Shaping an antibody against a HIT domain-containing protein

The surface this binder covers on its target, a HIT domain-containing protein, combines strand, helix and loop residues near the start of the chain with a loop and helix near its end. The binder is an antibody Fv with a heavy chain (HC) and a light chain (LC). Nothing here was made or tested in a laboratory; all structures and outcomes are computed.

Target: MPDIPLDPRLVADSYPLTELPLCQLRLMDDSRYLWLILIPRRAGVSEVFELSPEDQHQLWREAAIIGKAIKAHRDGDKLNIASLGNMVPQLHIHVIVRHQGDAAWPGPVWGQGQAEPYDKEYLAEVRERVLAIVSGIRFSD

Starting binder: VH: QITLKESGPTLVKPTQTLTLTCTFSGFSLPLKYEDFSWIRQPPGKALEWLALIDDNDKTLNNPSLKSRLTVTKDTSKNQVVLTMTNMDPVDTATYYCARSEKGDYFDYWGQGTLVTVSS VL: DIQMTQSPSSLSTSVGDRVTITCRASQGIVAELAWYQQKPGKAPKLLIYEASYLQSGVASRFSGSGSGTDFTFTISSLQPEDVATYFCQQYYSFPLTFGQGTKLEIK

Predicted complex (target, then binder):
Amino acid sequence: MPDIPLDPRLVADSYPLTELPLCQLRLMDDSRYLWLILIPRRAGVSEVFELSPEDQHQLWREAAIIGKAIKAHRDGDKLNIASLGNMVPQLHIHVIVRHQGDAAWPGPVWGQGQAEPYDKEYLAEVRERVLAIVSGIRFSD
Amino acid sequence: QITLKESGPTLVKPTQTLTLTCTFSGFSLPLKYEDFSWIRQPPGKALEWLALIDDNDKTLNNPSLKSRLTVTKDTSKNQVVLTMTNMDPVDTATYYCARSEKGDYFDYWGQGTLVTVSS
Amino acid sequence: DIQMTQSPSSLSTSVGDRVTITCRASQGIVAELAWYQQKPGKAPKLLIYEASYLQSGVASRFSGSGSGTDFTFTISSLQPEDVATYFCQQYYSFPLTFGQGTKLEIK
Repeated sequence: MPDIPLDPRLVADSYPLTELPLCQLRLMDDSRYLWLILIPRRAGVSEVFELSPEDQHQLWREAAIIGKAIKAHRDGDKLNIASLGNMVPQLHIHVIVRHQGDAAWPGPVWGQGQAEPYDKEYLAEVRERVLAIVSGIRFSD
Repeated sequence: QITLKESGPTLVKPTQTLTLTCTFSGFSLPLKYEDFSWIRQPPGKALEWLALIDDNDKTLNNPSLKSRLTVTKDTSKNQVVLTMTNMDPVDTATYYCARSEKGDYFDYWGQGTLVTVSS
Repeated sequence: DIQMTQSPSSLSTSVGDRVTITCRASQGIVAELAWYQQKPGKAPKLLIYEASYLQSGVASRFSGSGSGTDFTFTISSLQPEDVATYFCQQYYSFPLTFGQGTKLEIK
């Protein structure tokens, strides 16, 4: 799959993790949550319905499979999956593990306090764990 | 306009302790995500990352040199200070102060200061 | 420690030519790789971060690509002012490490 340019704001606010069959997987730089984003490698796409039917299916499959795995890993109470894009129009899907009593509970994570950047040691731990989880998953089909 | 400038001795004898100061300016307050690193380059050789200090004053040292290095920051003086003990002629290099914001790549560098270690 | 190996170590080519420099990491670094330009007697200048994103103010003839262990830096049409040493840096894990550099000359 050829690389596509990412909006500089997505790059600035997250760390790269790996490439999935359709999406680039990234970790949002807010250690209050295990918060991933999936960015389909399709140029010029801002809305889900601009993807082909096959790509829409694949996007949902990647989000749901990863969401299930990270929710289980963190023993989460809920998974939030969202597409916003009011500030950054490039299509990106948020996948966030939620716990009762987390910083924003029961509200959405947007607009609640300030992001707490990862410290370098904890970041390395989280990245290694997510990569291990992803390496055991089949996303195609 | 963000600037960084290294200052300190240009000649040090073997076994002595080197102290270098990086004076920084032009940063928006309060400082957030401002990591400062010390990086050196022996003449004609590759750059070597030495240490960093983050916006919470937490430090990381290159393991190959860790017991020799101390980095401190005084935000009231806009200074980051490197102390390196037991200098040896192989430590002769240009020493740079550099800034990284979120990722650990360096978008601003000082001009560098050549430190020669010789009898 | 992650070792960064560049190829070639030096390169001489003509104005207007396409220049390609490669960087190989001793283990996977995802895309956390930067490229720098360093002219004699000067501090390094950041050109590219996260393997492929141009730093603000950097000419569009510079580009980067790659992920994992193999990375490529390209100058699409060499200009006289591009004479410098170019090197990569990984920032996936500490200690941060740099490639040994590629010296680029004209002619």

Numbering is sequential along each chain, and binder residues carry HC or LC. Each trial alters the working design, the best so far, and is compared with it.

Trial 1 is LC Y92E, replacing a tyrosine that rests against target R127. Do you expect the target to be held more firmly than by the starting binder?

Result: No, the predicted hold is weaker, and the swap is dropped. The variant has no reliable pose. Glutamate could pair with arginine, but the ring's broad face may be worth more here.

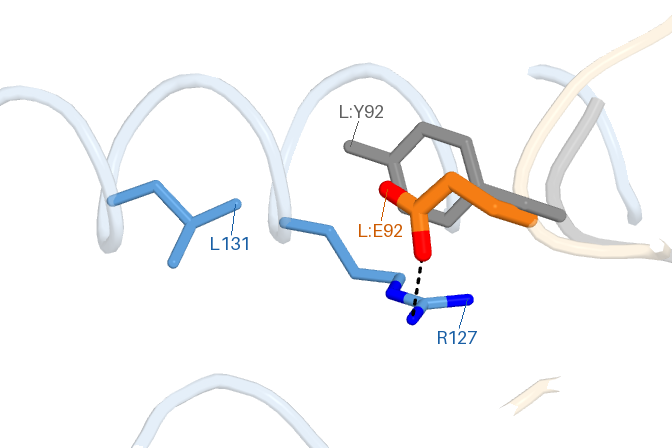
LC Y92E near target R127 and L131, with the old side chain gray, the new one orange and target residues blue. In every panel, a dashed line is a polar contact in that particular model; the discussion ignores those that don't recur across predictions.

Trial 2 combines HC D104N and LC E50S. The aspartate forms a salt bridge with target K120, and the glutamate grazes target V11 and R26. True or false: the pair weakens predicted binding?

Result: True, it is predicted to weaken, and neither swap is kept. The new contacts are uncertain. Both swaps remove negative charge near a basic target residue, a plausible cost, though their effects cannot be separated.

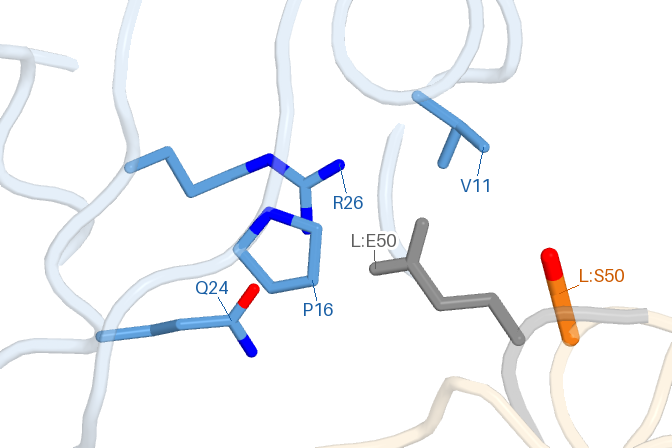
LC E50S with target V11, P16, Q24 and R26.

Trial 3 is LC V30L, at a valine that sits against target P16. Is predicted binding gained or reduced?

Result: Reduced, so valine stays. The variant cannot be placed with confidence, but the longer leucine may fit poorly in a space suited to a compact side chain.

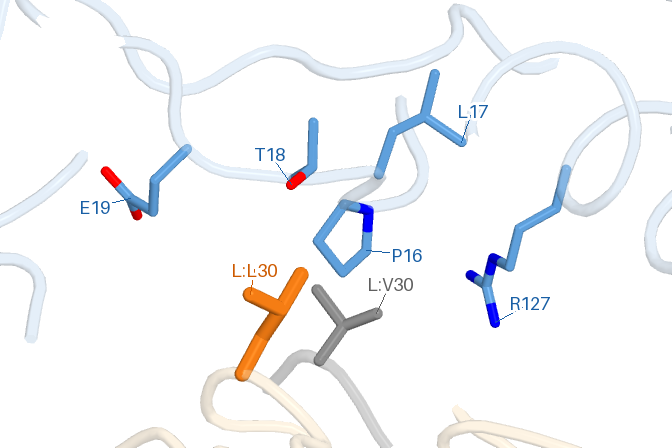
LC V30L beside target P16, L17, T18, E19 and R127.

Trial 4, LC V30Q, replaces the same valine beside target P16. How should this variant rank against the working design in predicted binding?

Result: Below it, and valine stays again. No dependable pose emerges. With both a greasy and a polar replacement losing, their extra length is the likely shared problem.

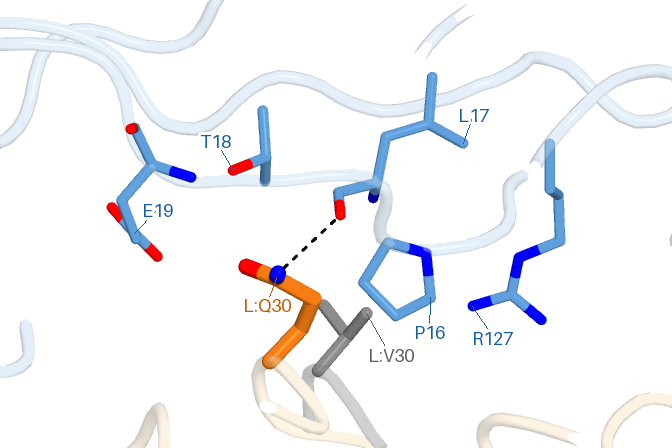
LC V30Q beside target P16, L17, T18, E19 and R127.

Trial 5 pairs HC L52D with LC F94P. Both original residues lean on target K120. Where does the prediction put this variant relative to the working design?

Result: Below it, and the pair is discarded. Its placement is unresolved. Lysine has a hydrocarbon stem beneath its charged tip, and these swaps may strip away that stem's nonpolar cover.

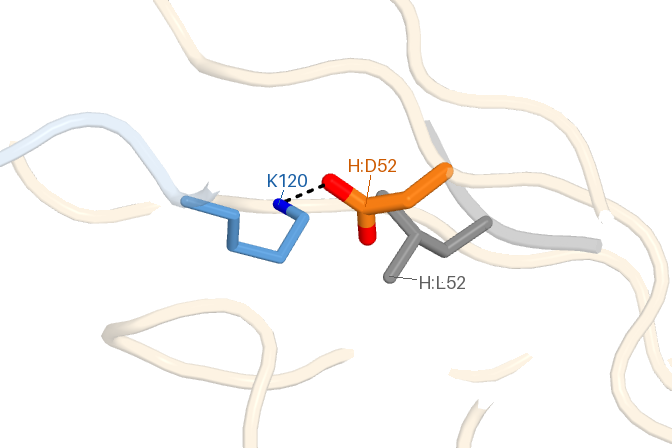
HC L52D next to target K120.

Trial 6 is HC N56R, at an asparagine with no lasting target contact. What do you think: is the modelled grip firmer than the working design's?

Result: Yes, it is predicted to be firmer, and HC N56R joins the working design. The arginine brushes target P117, Y118 and D119, while HC K102 gains contact with target S14. Longer reach and positive charge near the target's aspartate may help, although such light contacts explain little by themselves.

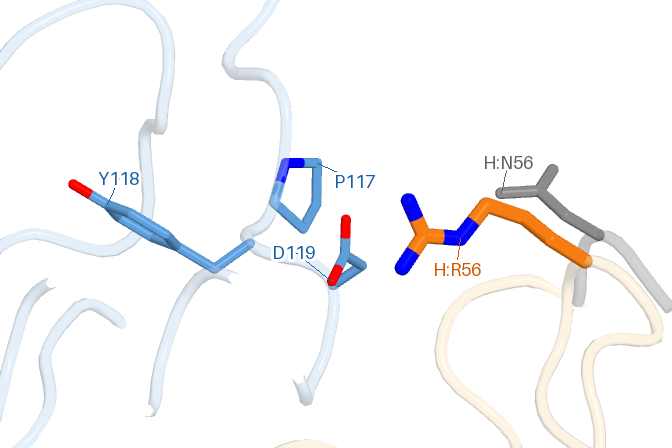
HC N56R with target P117, Y118 and D119.

Trial 7, LC F94Y, adds a hydroxyl to the ring lying against target K120. True or false: this makes a weaker binder in the prediction?

Result: True, predicted binding is much weaker, so phenylalanine remains. There is no trustworthy structure to show why. The site may need a nonpolar ring and have no room or partner for a hydroxyl.

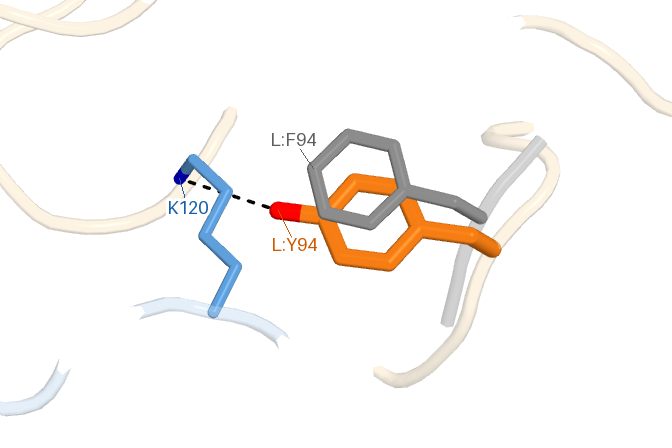
LC F94Y next to target K120.

Trial 8 is LC E32L. In the working design, this glutamate touches target P16 and forms a salt bridge with target R127. Does computed binding rise or fall?

Result: It falls sharply, and the swap is set aside. The variant finds no convincing pose. Leucine cannot form the salt bridge, on which this version of the interface may depend.

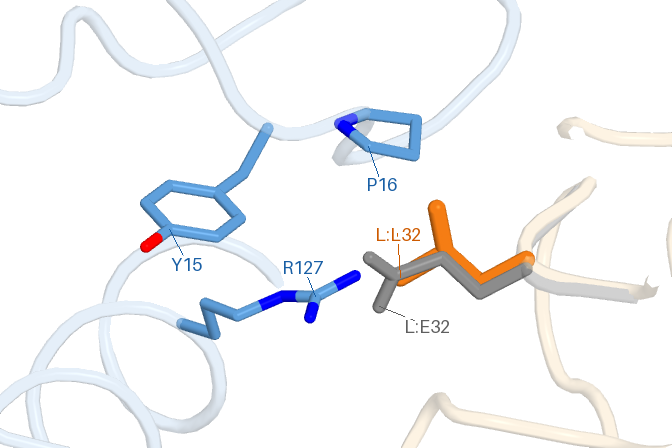
LC E32L, laid onto the earlier design's pose, with target Y15, P16 and R127.

Trial 9 combines HC Y33R and HC D55Y. The original tyrosine lies against target P117, while the aspartate has no steady partner. Where should the variant rank against the working design in modelled binding?

Result: Far above it, and both swaps carry forward. HC R33 forms a salt bridge with target D13, and HC Y55 takes over the contact with target P117. HC K102 gains hydrogen bonds to the backbone of target V11 and A12, and the LC Y91 backbone gains one to target K120. Meanwhile, HC D35 and HC L52 lose their contacts with target K120, and HC K102 leaves target S14. The pair may work by adding a charge match while keeping a ring on the proline, but neither swap can be credited alone.

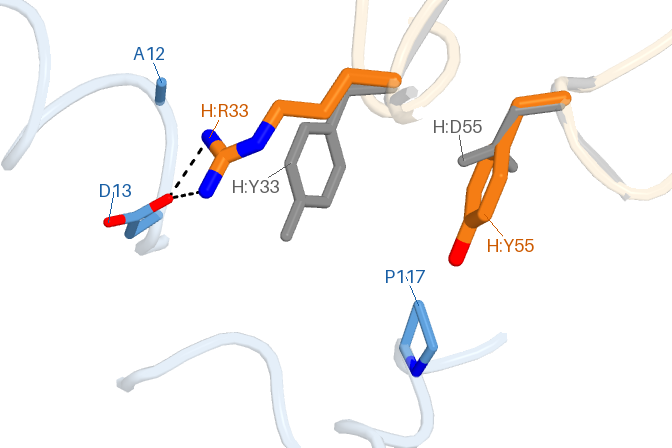
HC Y33R and HC D55Y with target A12, D13 and P117, the old binder laid onto the new pose.

Trial 10 makes LC Y92D and LC F94D, replacing rings that rest on target R127 and K120, respectively. Where does its predicted binding land relative to the working design?

Result: Far below, so both rings stay. LC D92 forms a salt bridge with target R127, and LC D94 both touches target K120 and pairs with its charge. LC Y53 loses a contact with target P5. The new bridges probably cannot repay the lost aromatic packing and the cost of pulling water off two acids.

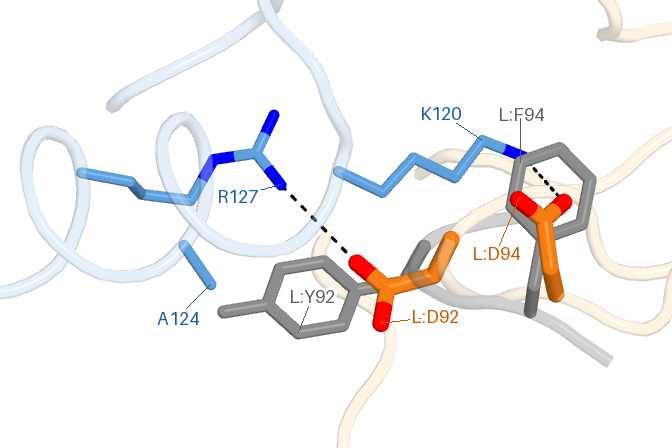
LC Y92D and LC F94D with target K120, A124 and R127.

Trial 11 applies LC E32L to the present working design, where the glutamate still touches target P16 and bridges to target R127. Would you expect the target to be bound more firmly?

Result: Yes, predicted binding is firmer, and the swap is kept. The pose shifts, and leucine nestles against target P16 and R127. HC R33 trades its bridge with target D13 for one with target D29 and also meets target P117. HC D35 regains its bridge to target K120, while HC K102 loses its hydrogen bonds to target V11 and A12. This same swap lost heavily in trial 8. Only the two HC swaps of trial 9 have been added since, so they likely permit an arrangement in which nonpolar contact outweighs the lost bridge.

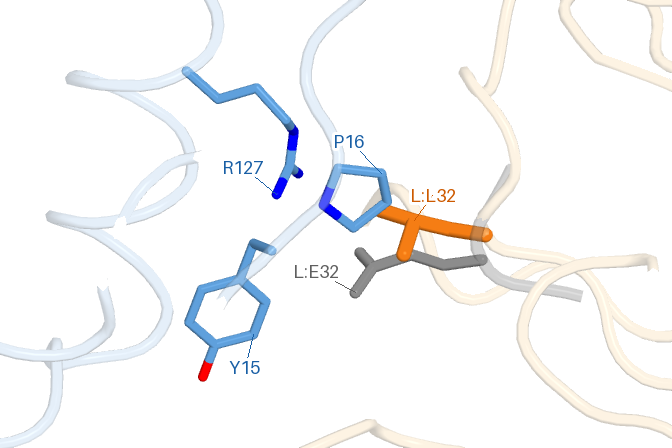
LC E32L with target Y15, P16 and R127.

Trial 12 joins HC R56Y to HC D104G. The arginine hydrogen-bonds to the backbone of target P117, and the aspartate bridges to target K120. True or false: computed binding weakens?

Result: True, and by a large predicted margin, so neither is adopted. HC Y56 keeps the hydrogen bond and lies against target P117 and D119, but HC G104 makes no stable contact. HC R33 gains bonds to target D13 and the backbone of target A12, and HC K58 meets target D119. Losing the bridge to the lysine is a likely cause, though not an isolated one.

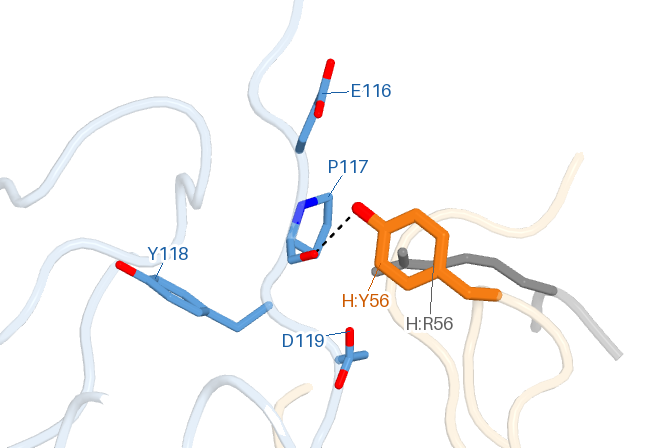
HC R56Y with target E116, P117, Y118 and D119.

Trial 13 combines HC D35Q and LC V30W. The aspartate pairs with target K120, and the valine touches target P16 and L17. Is modelled binding gained or reduced?

Result: Greatly reduced, and the working design stands. No pose is secure enough to read. Lost charge near the lysine, crowding by tryptophan, or both could be responsible.

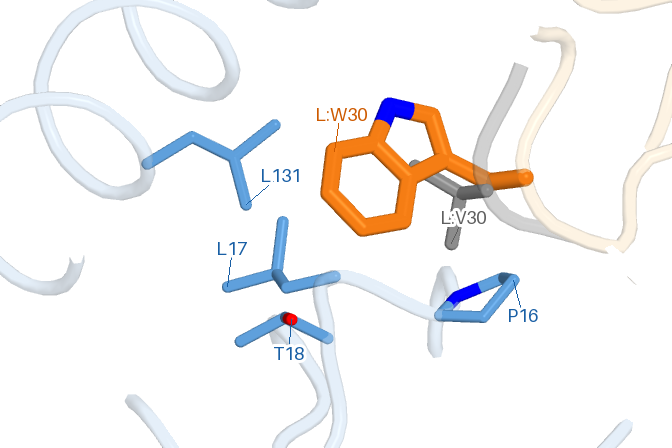
LC V30W with target P16, L17, T18 and L131.

Trial 14, LC Y53F, removes the hydroxyl from a ring resting on target L6 and V11. How should it rank against the working design in predicted binding?

Result: About level, and tyrosine is retained. Phenylalanine touches the same residues, suggesting that the ring does the work on this nonpolar patch.

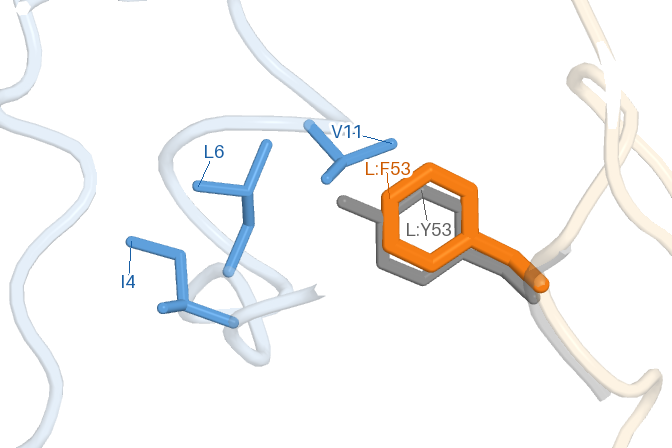
LC Y53F with target I4, L6 and V11.

Trial 15 is LC E50V. This glutamate now lies against target P16 and forms a salt bridge with target R26. Where is the variant predicted to land relative to the working design?

Result: Far below it, so glutamate stays. The variant's position on the target is unclear. Valine, like serine in trial 2, offers the arginine no opposite charge, which may explain the loss.

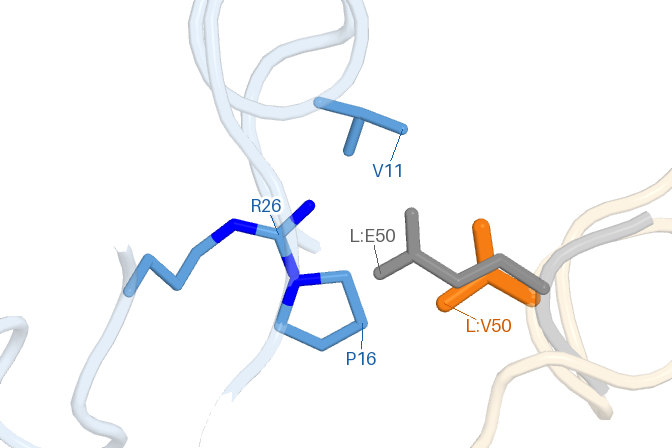
LC E50V, laid onto the earlier design's pose, with target V11, P16 and R26.

The best design overall is the one from trial 11, carrying HC Y33R, HC D55Y, HC N56R and LC E32L. It is predicted to bind far better than the start, and its interface is modelled with confidence.

Final binder: VH: QITLKESGPTLVKPTQTLTLTCTFSGFSLPLKREDFSWIRQPPGKALEWLALIDYRDKTLNNPSLKSRLTVTKDTSKNQVVLTMTNMDPVDTATYYCARSEKGDYFDYWGQGTLVTVSS VL: DIQMTQSPSSLSTSVGDRVTITCRASQGIVALLAWYQQKPGKAPKLLIYEASYLQSGVASRFSGSGSGTDFTFTISSLQPEDVATYFCQQYYSFPLTFGQGTKLEIK

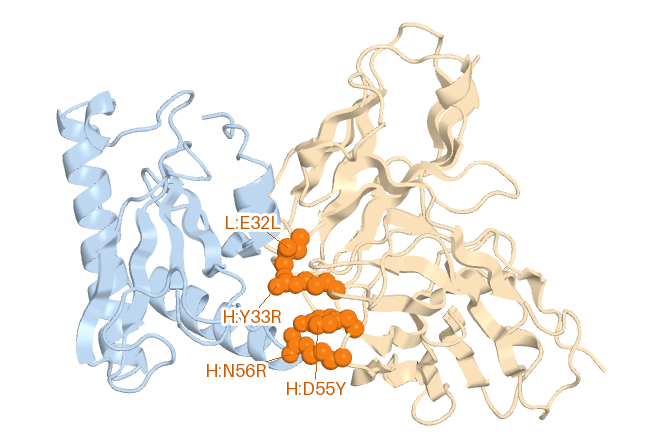
The whole final complex, with the target pale blue, the binder pale orange and side chains that differ from the start as orange spheres.

The predictions favor surrounding target K120 with both acids and nonpolar side chains: aspartates at HC 35 and HC 104, leucines at HC 52 and HC 60, and phenylalanine at LC 94. Around target P16, they favor compact LC V30, acidic LC E50 reaching target R26, and LC L32, which helps only with HC R33 and HC Y55 present. Rings suit LC 92, against target R127, and LC 53, against target L6 and V11, where tyrosine and phenylalanine serve about equally.

Long basic side chains complete the favored interface. HC R33 pairs with target D29, HC R56 bonds to the backbone of target P117, HC K58 pairs with target D119, and HC K102 meets target A12, S14 and Y15. The predictions argue against enlarging LC 30, adding a hydroxyl at LC 94, neutralizing the acids facing target K120 and R26, or trading the rings at LC 92 and LC 94 for acids merely because a positive charge lies nearby.